Engineer: The target is a bacterial four helix bundle protein: MSEIQESNSIIVTKSYSFAIDVVMLYKKLVEQKEFILSKQLLRCGTSIGANVNEAISAESKKDFVHKLGIALKEARETVYWLKLLKDSNYLIQDAFEMNISKCSELIKILSSIILTTKQRYSIN

The starting binder is a nanobody: AVQLQASGGGFVQPGGSLRLSCAASGFTVSTYLMGWFRQAPGKEREFVSYIRRNSDSAYYADSVKGRFTISRDNSKNTVYLQMNSLRAEDTATYYCAKFDAYAISTRESLVDYWGQGTQVTVSS

Folding the sequences together gives this model.
């Protein structure tokens, strides 16, 4: 299995696992009557994996990179909402750091796949 | 089965020290948020301290900050609470707690499993 194929398998698995964590975090926030910011977190946090899943069926390497670029944007937005929830006292430090660590890992993997794919297939 | 065995309580004079132990079985303490709560007679159970999963970072209620230290020994699967400079108001039953995997606050409703309490009595 090539490095790109192995990375594709890893990002699919990890982004789905993170989506589950985001759903669970959303449920806890709703239990505490936070209905607004939690929806923003839910949308962007689960969209990472959704876009990764779409990228697997891409029709070209350019399309694949584009779809992963969207996933990367959603991951960076997820970081924003996690910080806002922490700074507004909806998350204790432990919950914040666990989720930010996982999301940052996704950002690193996505960035690596995009860079490697652009280099291998000469995409601008 | 998950079990939490708390021990180390007793009688102590003001200014004295005690060390509570919480031996866990059925799970690995380093992979969960672990903490201590206490309940004085006629009062609600209140948060005392937690230790973060996969690190030695800890958080304390304001009433105990600087006097209590929570720690973990992964080789013994045990969490400790070192209580120094004890005061009469620290008199309570102390409970070890394993938090829900997705806990976002220190509310007791987010605790998965409780140990049986150990009594700490601070009296001259």
């Amino acid at each position: 299995m090539s490095e790109i194929q192995e990375s594709n398998s890893i990002i699919v698995t990890k982004s789905y696992s993170f989506a589950i964590d985001v759903v669970m975090l959303y449920k806890k926030l709703v239990e505490q009557k936070e209905f607004i910011l939690s929806k923003q977190l839910l949308r962007c946090g689960t969209s990472i994996g959704a876009n990764v899943n779409e990228a697997i069926s891409a029709e070209s390497k350019k399309d694949f990179v584009h779809k992963l670029g969207i996933a990367l944007k959603e991951a960076r937005e997820t970081v924003y909402w996690l910080k806002l929830l922490k700074d507004s006292n909806y998350l204790i430090q432990d919950a914040f750091e666990m989720n930010i660590s996982k999301c940052s890992e996704l950002i690193k993997i996505l960035s690596s796949i995009i860079l490697t794919t652009k280099q291998r297939y000469s995409i601008n | 089965a998950v079990q939490l065995q708390a021990s180390g309580g007793g009688f102590v004079q003001p200014g004295g020290s005690l060390r509570l132990s919480c031996a866990a079985s059925g799970f690995t303490v380093s992979t969960y948020l672990m903490g201590w709560f206490r309940q004085a007679p006629g009062k609600e159970r209140e948060f005392v301290s937690y230790i973060r999963r996969n690190s030695d970072s800890a958080y304390y209620a304001d009433s105990v900050k600087g006097r209590f230290t929570i720690s973990r020994d992964n080789s013994k699967n045990t969490v400790y609470l070192q209580m120094n400079s004890l005061r009469a108001e620290d008199t309570a039953t102390y409970y070890c707690a394993k938090f829900d995997a997705y806990a976002i606050s220190t509310r007791e409703s987010l605790v998965d499993y409780w140990g049986q309490g150990t009594q700490v009595t601070v009296s001259s």

With each chain numbered sequentially, how does it sit?

Analyst: All structures and binding changes here are computed, not measured. In binder CDR3, I104 nestles among target K28, L29, Q32 and L91, forming a backbone hydrogen bond with target I92. Binder Y102 hydrogen-bonds to target D21 and lies against M24 and K28. Binder D100 forms a salt bridge with target K28, binder L110 touches that lysine, and binder R107 meets target Q32.

In CDR2, Y50 rests on target I92, R52 pairs with target D94 and E97, and R53 pairs with target D94 and touches M98. L33 in CDR1 also touches target D94.

Engineer: Is predicted binding preserved, improved or reduced following the binder swaps L33I+Y102S+I104V?

Analyst: Greatly reduced, with no reliable pose. Serine lacks the ring that lay against target D21, M24 and K28, and valine offers less to the patch around target L29. Lost packing is plausible, but no single swap can be blamed.

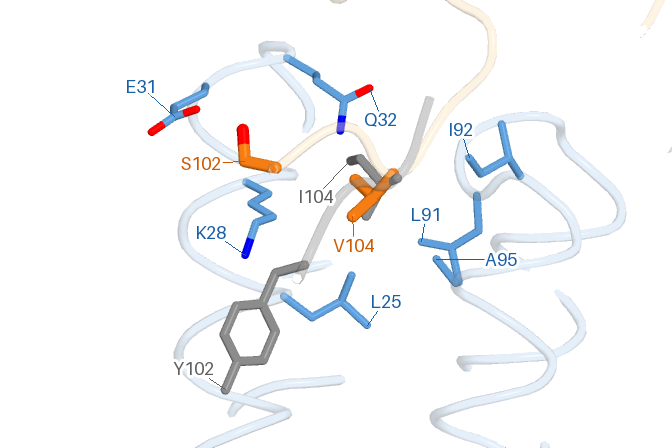
I104V and Y102S near target K28, Q32 and I92, with old side chains gray, new ones orange and target residues blue. In every panel, a dashed line is a polar contact in that particular model; the text follows the consensus of the predictions, so the two can differ.

Engineer: Does Y59F+A103I+R107G bind more tightly or more loosely than the start?

Analyst: Far more loosely, the prediction says, and its placement is uncertain. Binder Y59 had no steady contact. Glycine removes the side chain that met target Q32, and isoleucine may crowd a spot where alanine only grazed target I92 and A95.

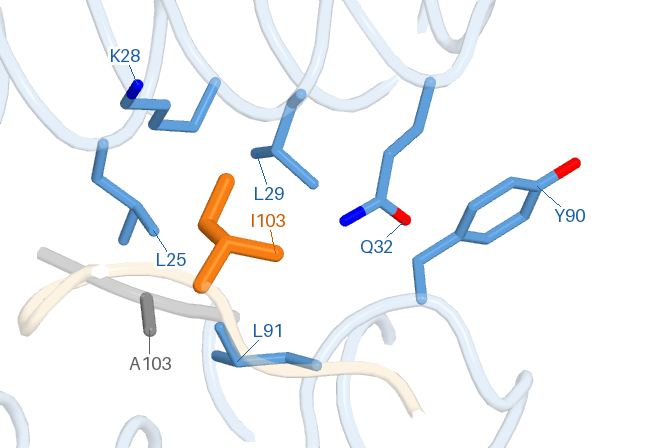
A103I with target L25, K28, L29 and L91.

Engineer: Does Y102S+I104V+L110G improve affinity?

Analyst: No, predicted affinity drops sharply. All three original side chains touched target K28, and all three shrink. That probably strips packing from around the lysine, though there is no dependable structure to check.

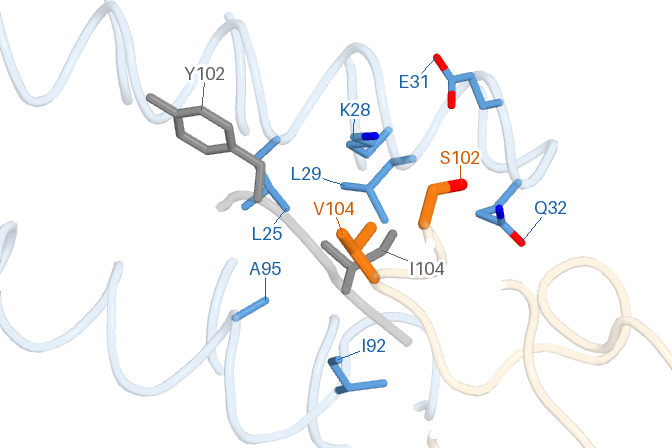
I104V and Y102S with target K28, L29, Q32 and I92.

Engineer: True or false: R52K+Y59F+S105I would boost affinity.

Analyst: False; computed affinity falls a long way, and the pose is unresolved. Lysine keeps the charge but may not span target D94 and E97 as arginine's broad tip did. Isoleucine adds bulk where serine just brushed target Q32 and I92.

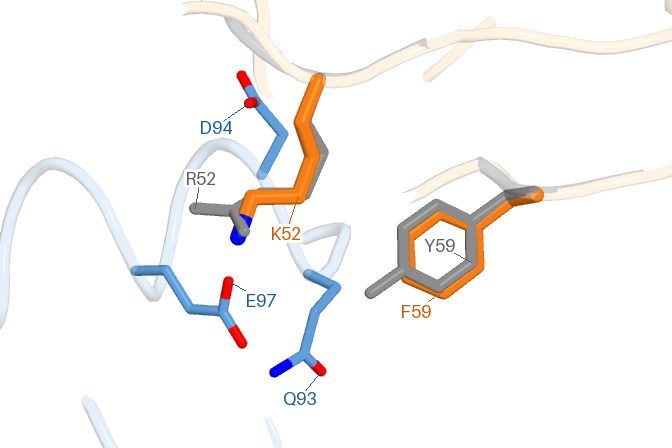
R52K and Y59F laid onto the earlier pose, with target Q93, D94 and E97.

Engineer: What happens to binding following D100I+T106S+L110I?

Analyst: It is predicted to be much reduced, with no trustworthy pose. Binder T106 hardly touched target I92. The other swaps remove the charge paired with target K28 and reshape the packing beside it, which may leave that lysine uncompensated.

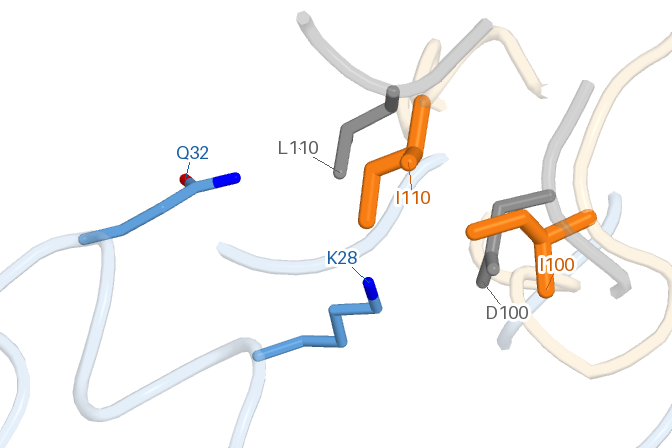
L110I and D100I laid onto the earlier pose, with target K28 and Q32.

Engineer: Is L33H+Y59Q+I104F tighter or looser than the start?

Analyst: Much looser in the model, which cannot place it confidently. Phenylalanine may be too big for isoleucine's niche by target L29 and L91, while histidine replaces the leucine touching target D94. Their effects cannot be separated from that of Y59Q.

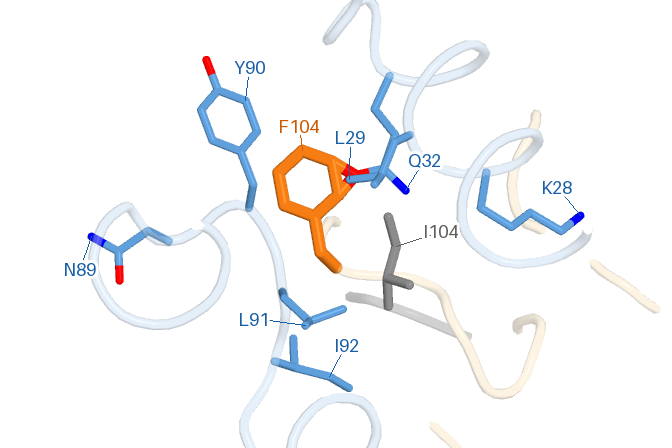
I104F with target K28, L29, Q32 and L91.

Engineer: Can you tell me whether Y50Q+R52L+L110I improves affinity?

Analyst: No, expected affinity drops steeply, and the new contacts are uncertain. Leucine cannot form arginine's salt bridges to target D94 and E97, and glutamine lacks the ring that covered target I92. The side chain beside target K28 changes shape too.

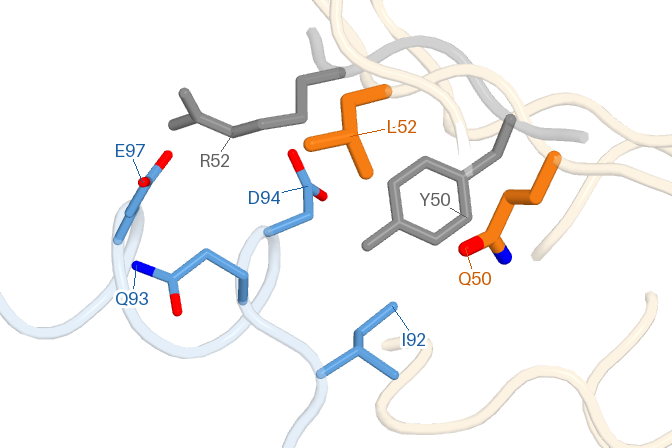
R52L and Y50Q with target I92, D94 and E97.

Engineer: True or false: D100Y+A101E+L110D would raise affinity.

Analyst: True, predicted affinity goes up. Two binder positions trade roles around target K28: Y100 now lies against it, and D110 takes over the salt bridge, despite sitting near the like-charged target E31. Binder Y102 loses its contact with that lysine, and binder E101 has no steady partner. The new arrangement may suit K28 better, though no swap is isolated. All three carry forward as the best design so far.

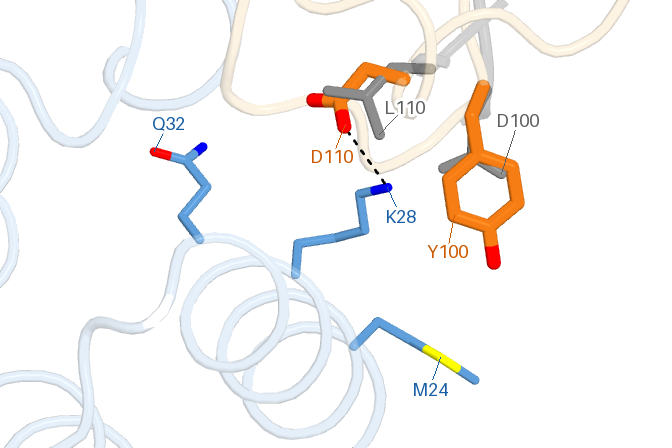
L110D and D100Y with target M24, K28 and Q32.

Engineer: From there, is binding preserved, improved or reduced by Y102N+I104V+D110A?

Analyst: Heavily reduced, by prediction, with no settled pose. Alanine cannot keep the salt bridge to target K28, asparagine lacks the ring that met target D21 and M24, and valine trims an isoleucine that also reached target L25.

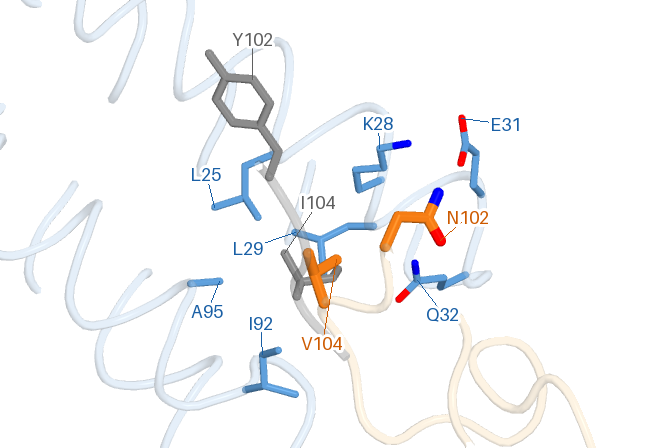
I104V and Y102N with target L25, K28, L29 and Q32.

Engineer: Does R52E+Y102L+I104V bind more tightly or more loosely than the best design so far?

Analyst: Far more loosely, as modelled, and its position is unclear. Glutamate puts a negative charge where arginine paired with target D94 and E97, so repulsion is plausible. Leucine also lacks a hydroxyl for target D21, and valine offers less packing surface.

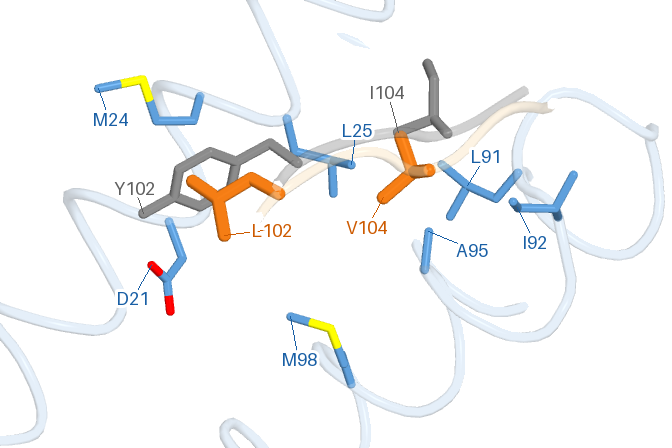
I104V and Y102L laid onto the earlier pose, with target D21, M24, L25 and L91.

Engineer: Does affinity improve with Y102D+I104V+D110G?

Analyst: No, computed affinity plunges, and no convincing pose emerges. Aspartate could repel target D21, tyrosine's former partner. Glycine gives up the salt bridge to target K28, and binder position 104 again shrinks.

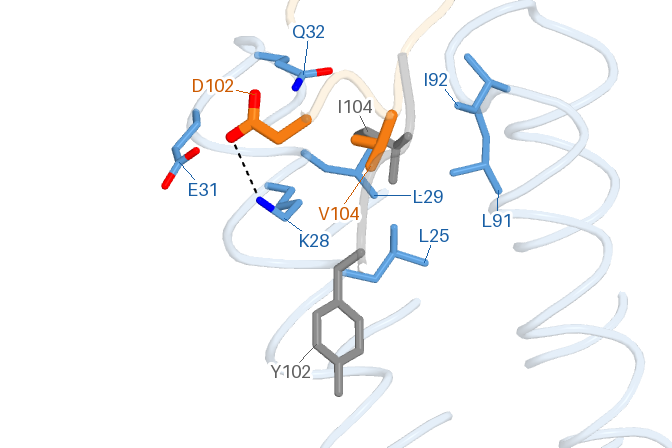
I104V and Y102D with target L25, K28, L29 and L91.

Engineer: True or false: S105L+T106L+D110Q would boost affinity.

Analyst: False; predicted affinity goes far down, with the geometry in doubt. Neutral glutamine cannot make the salt bridge to target K28. The leucines may also crowd the loop where small polar residues only skimmed target I92.

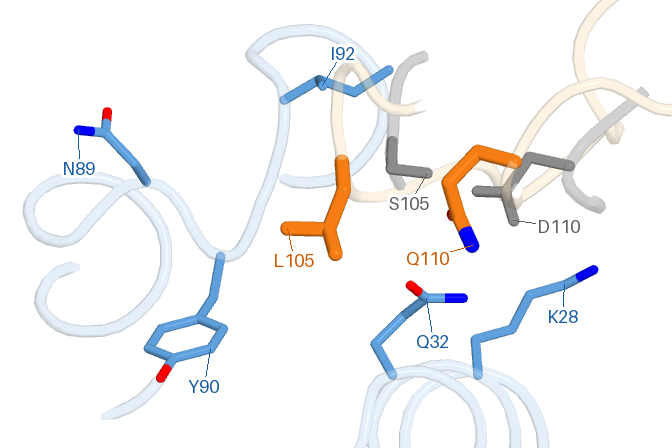
S105L and D110Q with target K28, Q32 and I92.

Engineer: How does binding fare following Y50N+R52K+T106Y?

Analyst: It is strongly reduced in the prediction. Binder N50 loses hold of target I92, which binder Y106 now touches. Binder K52 keeps the salt bridge to target E97 but not to D94, and binder L33 loses that aspartate too. Binder E101 gains contact with target M98 and a salt bridge to target K102, while binder D110 adds packing against target K28. These gains apparently cannot offset the losses.

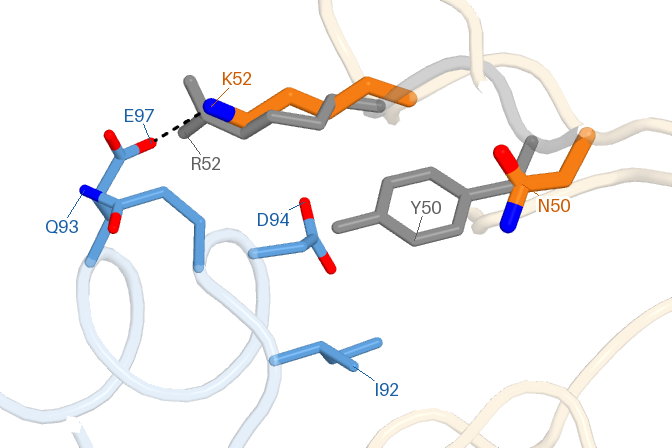
R52K and Y50N with target I92, D94 and E97.

Engineer: Is T31S+Y32S+E108D tighter or looser than the best design so far?

Analyst: Tighter, by prediction. None of these binder positions steadily touches the target before or after, and binder R52 loses its salt bridge to target E97, so the contacts don't explain the gain. These swaps carry forward too.

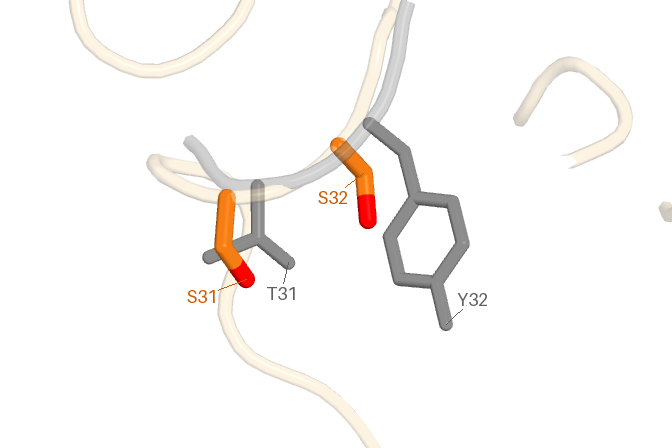
T31S and Y32S, with no target residue close enough to draw.

Engineer: On that design, does R53L+Y102G+R107S improve affinity?

Analyst: No, modelled affinity drops greatly, leaving no credible pose. The swaps remove a charge paired with target D94, the ring against target D21 and M24, and the long side chain reaching target Q32. Any of these could matter.

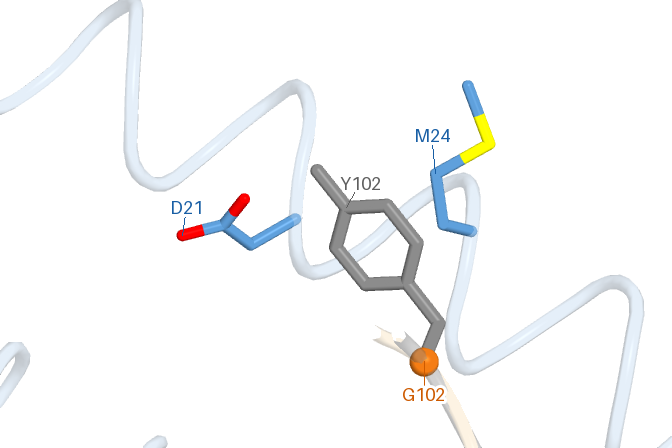
Y102G laid onto the earlier pose, with target D21 and M24.

Engineer: True or false: R53K+Y59R+Y102V would raise affinity.

Analyst: False; expected affinity falls sharply, and the placement is unreliable. Valine cannot reproduce tyrosine's hydrogen bond to target D21, and lysine may fit target D94 and M98 less well than arginine. The Y59R swap also replaces a ring that had come to rest against target Q93.

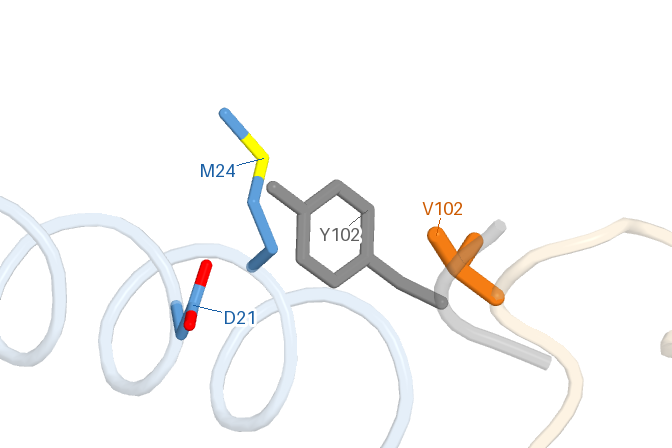
Y102V with target D21 and M24.

Engineer: Which design is best overall?

Analyst: The one carrying T31S+Y32S+D100Y+A101E+E108D+L110D. It is predicted to bind far better than the start, with moderate confidence in its interface: AVQLQASGGGFVQPGGSLRLSCAASGFTVSSSLMGWFRQAPGKEREFVSYIRRNSDSAYYADSVKGRFTISRDNSKNTVYLQMNSLRAEDTATYYCAKFYEYAISTRDSDVDYWGQGTQVTVSS

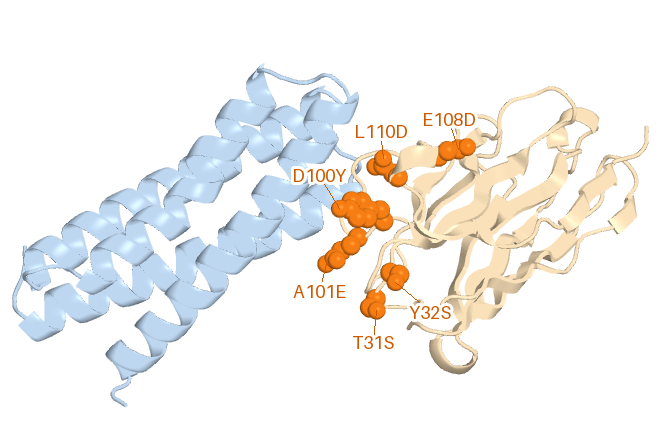
The final complex, with the target pale blue, the binder pale orange and side chains that differ from the start as orange spheres.

Engineer: What does this target want from a binder?

Analyst: The swaps came in groups, so each position's role is an inference. In CDR3, the predictions favor tyrosine at 102 against target D21 and M24, and isoleucine at 104 among target L25, L29 and L91, with its backbone bonded to target I92. They favor giving target K28 both an acidic partner and a packing partner, best supplied here by binder D110 and Y100.

Elsewhere they favor binder arginines at 52 and 53 facing acidic target D94, supported by binder L33, with binder Y50 on target I92 and binder R107 on target Q32. They disfavor designs that shrink binder 102, resize 104, leave target K28 without an acid, or replace those CDR2 arginines, even with lysine.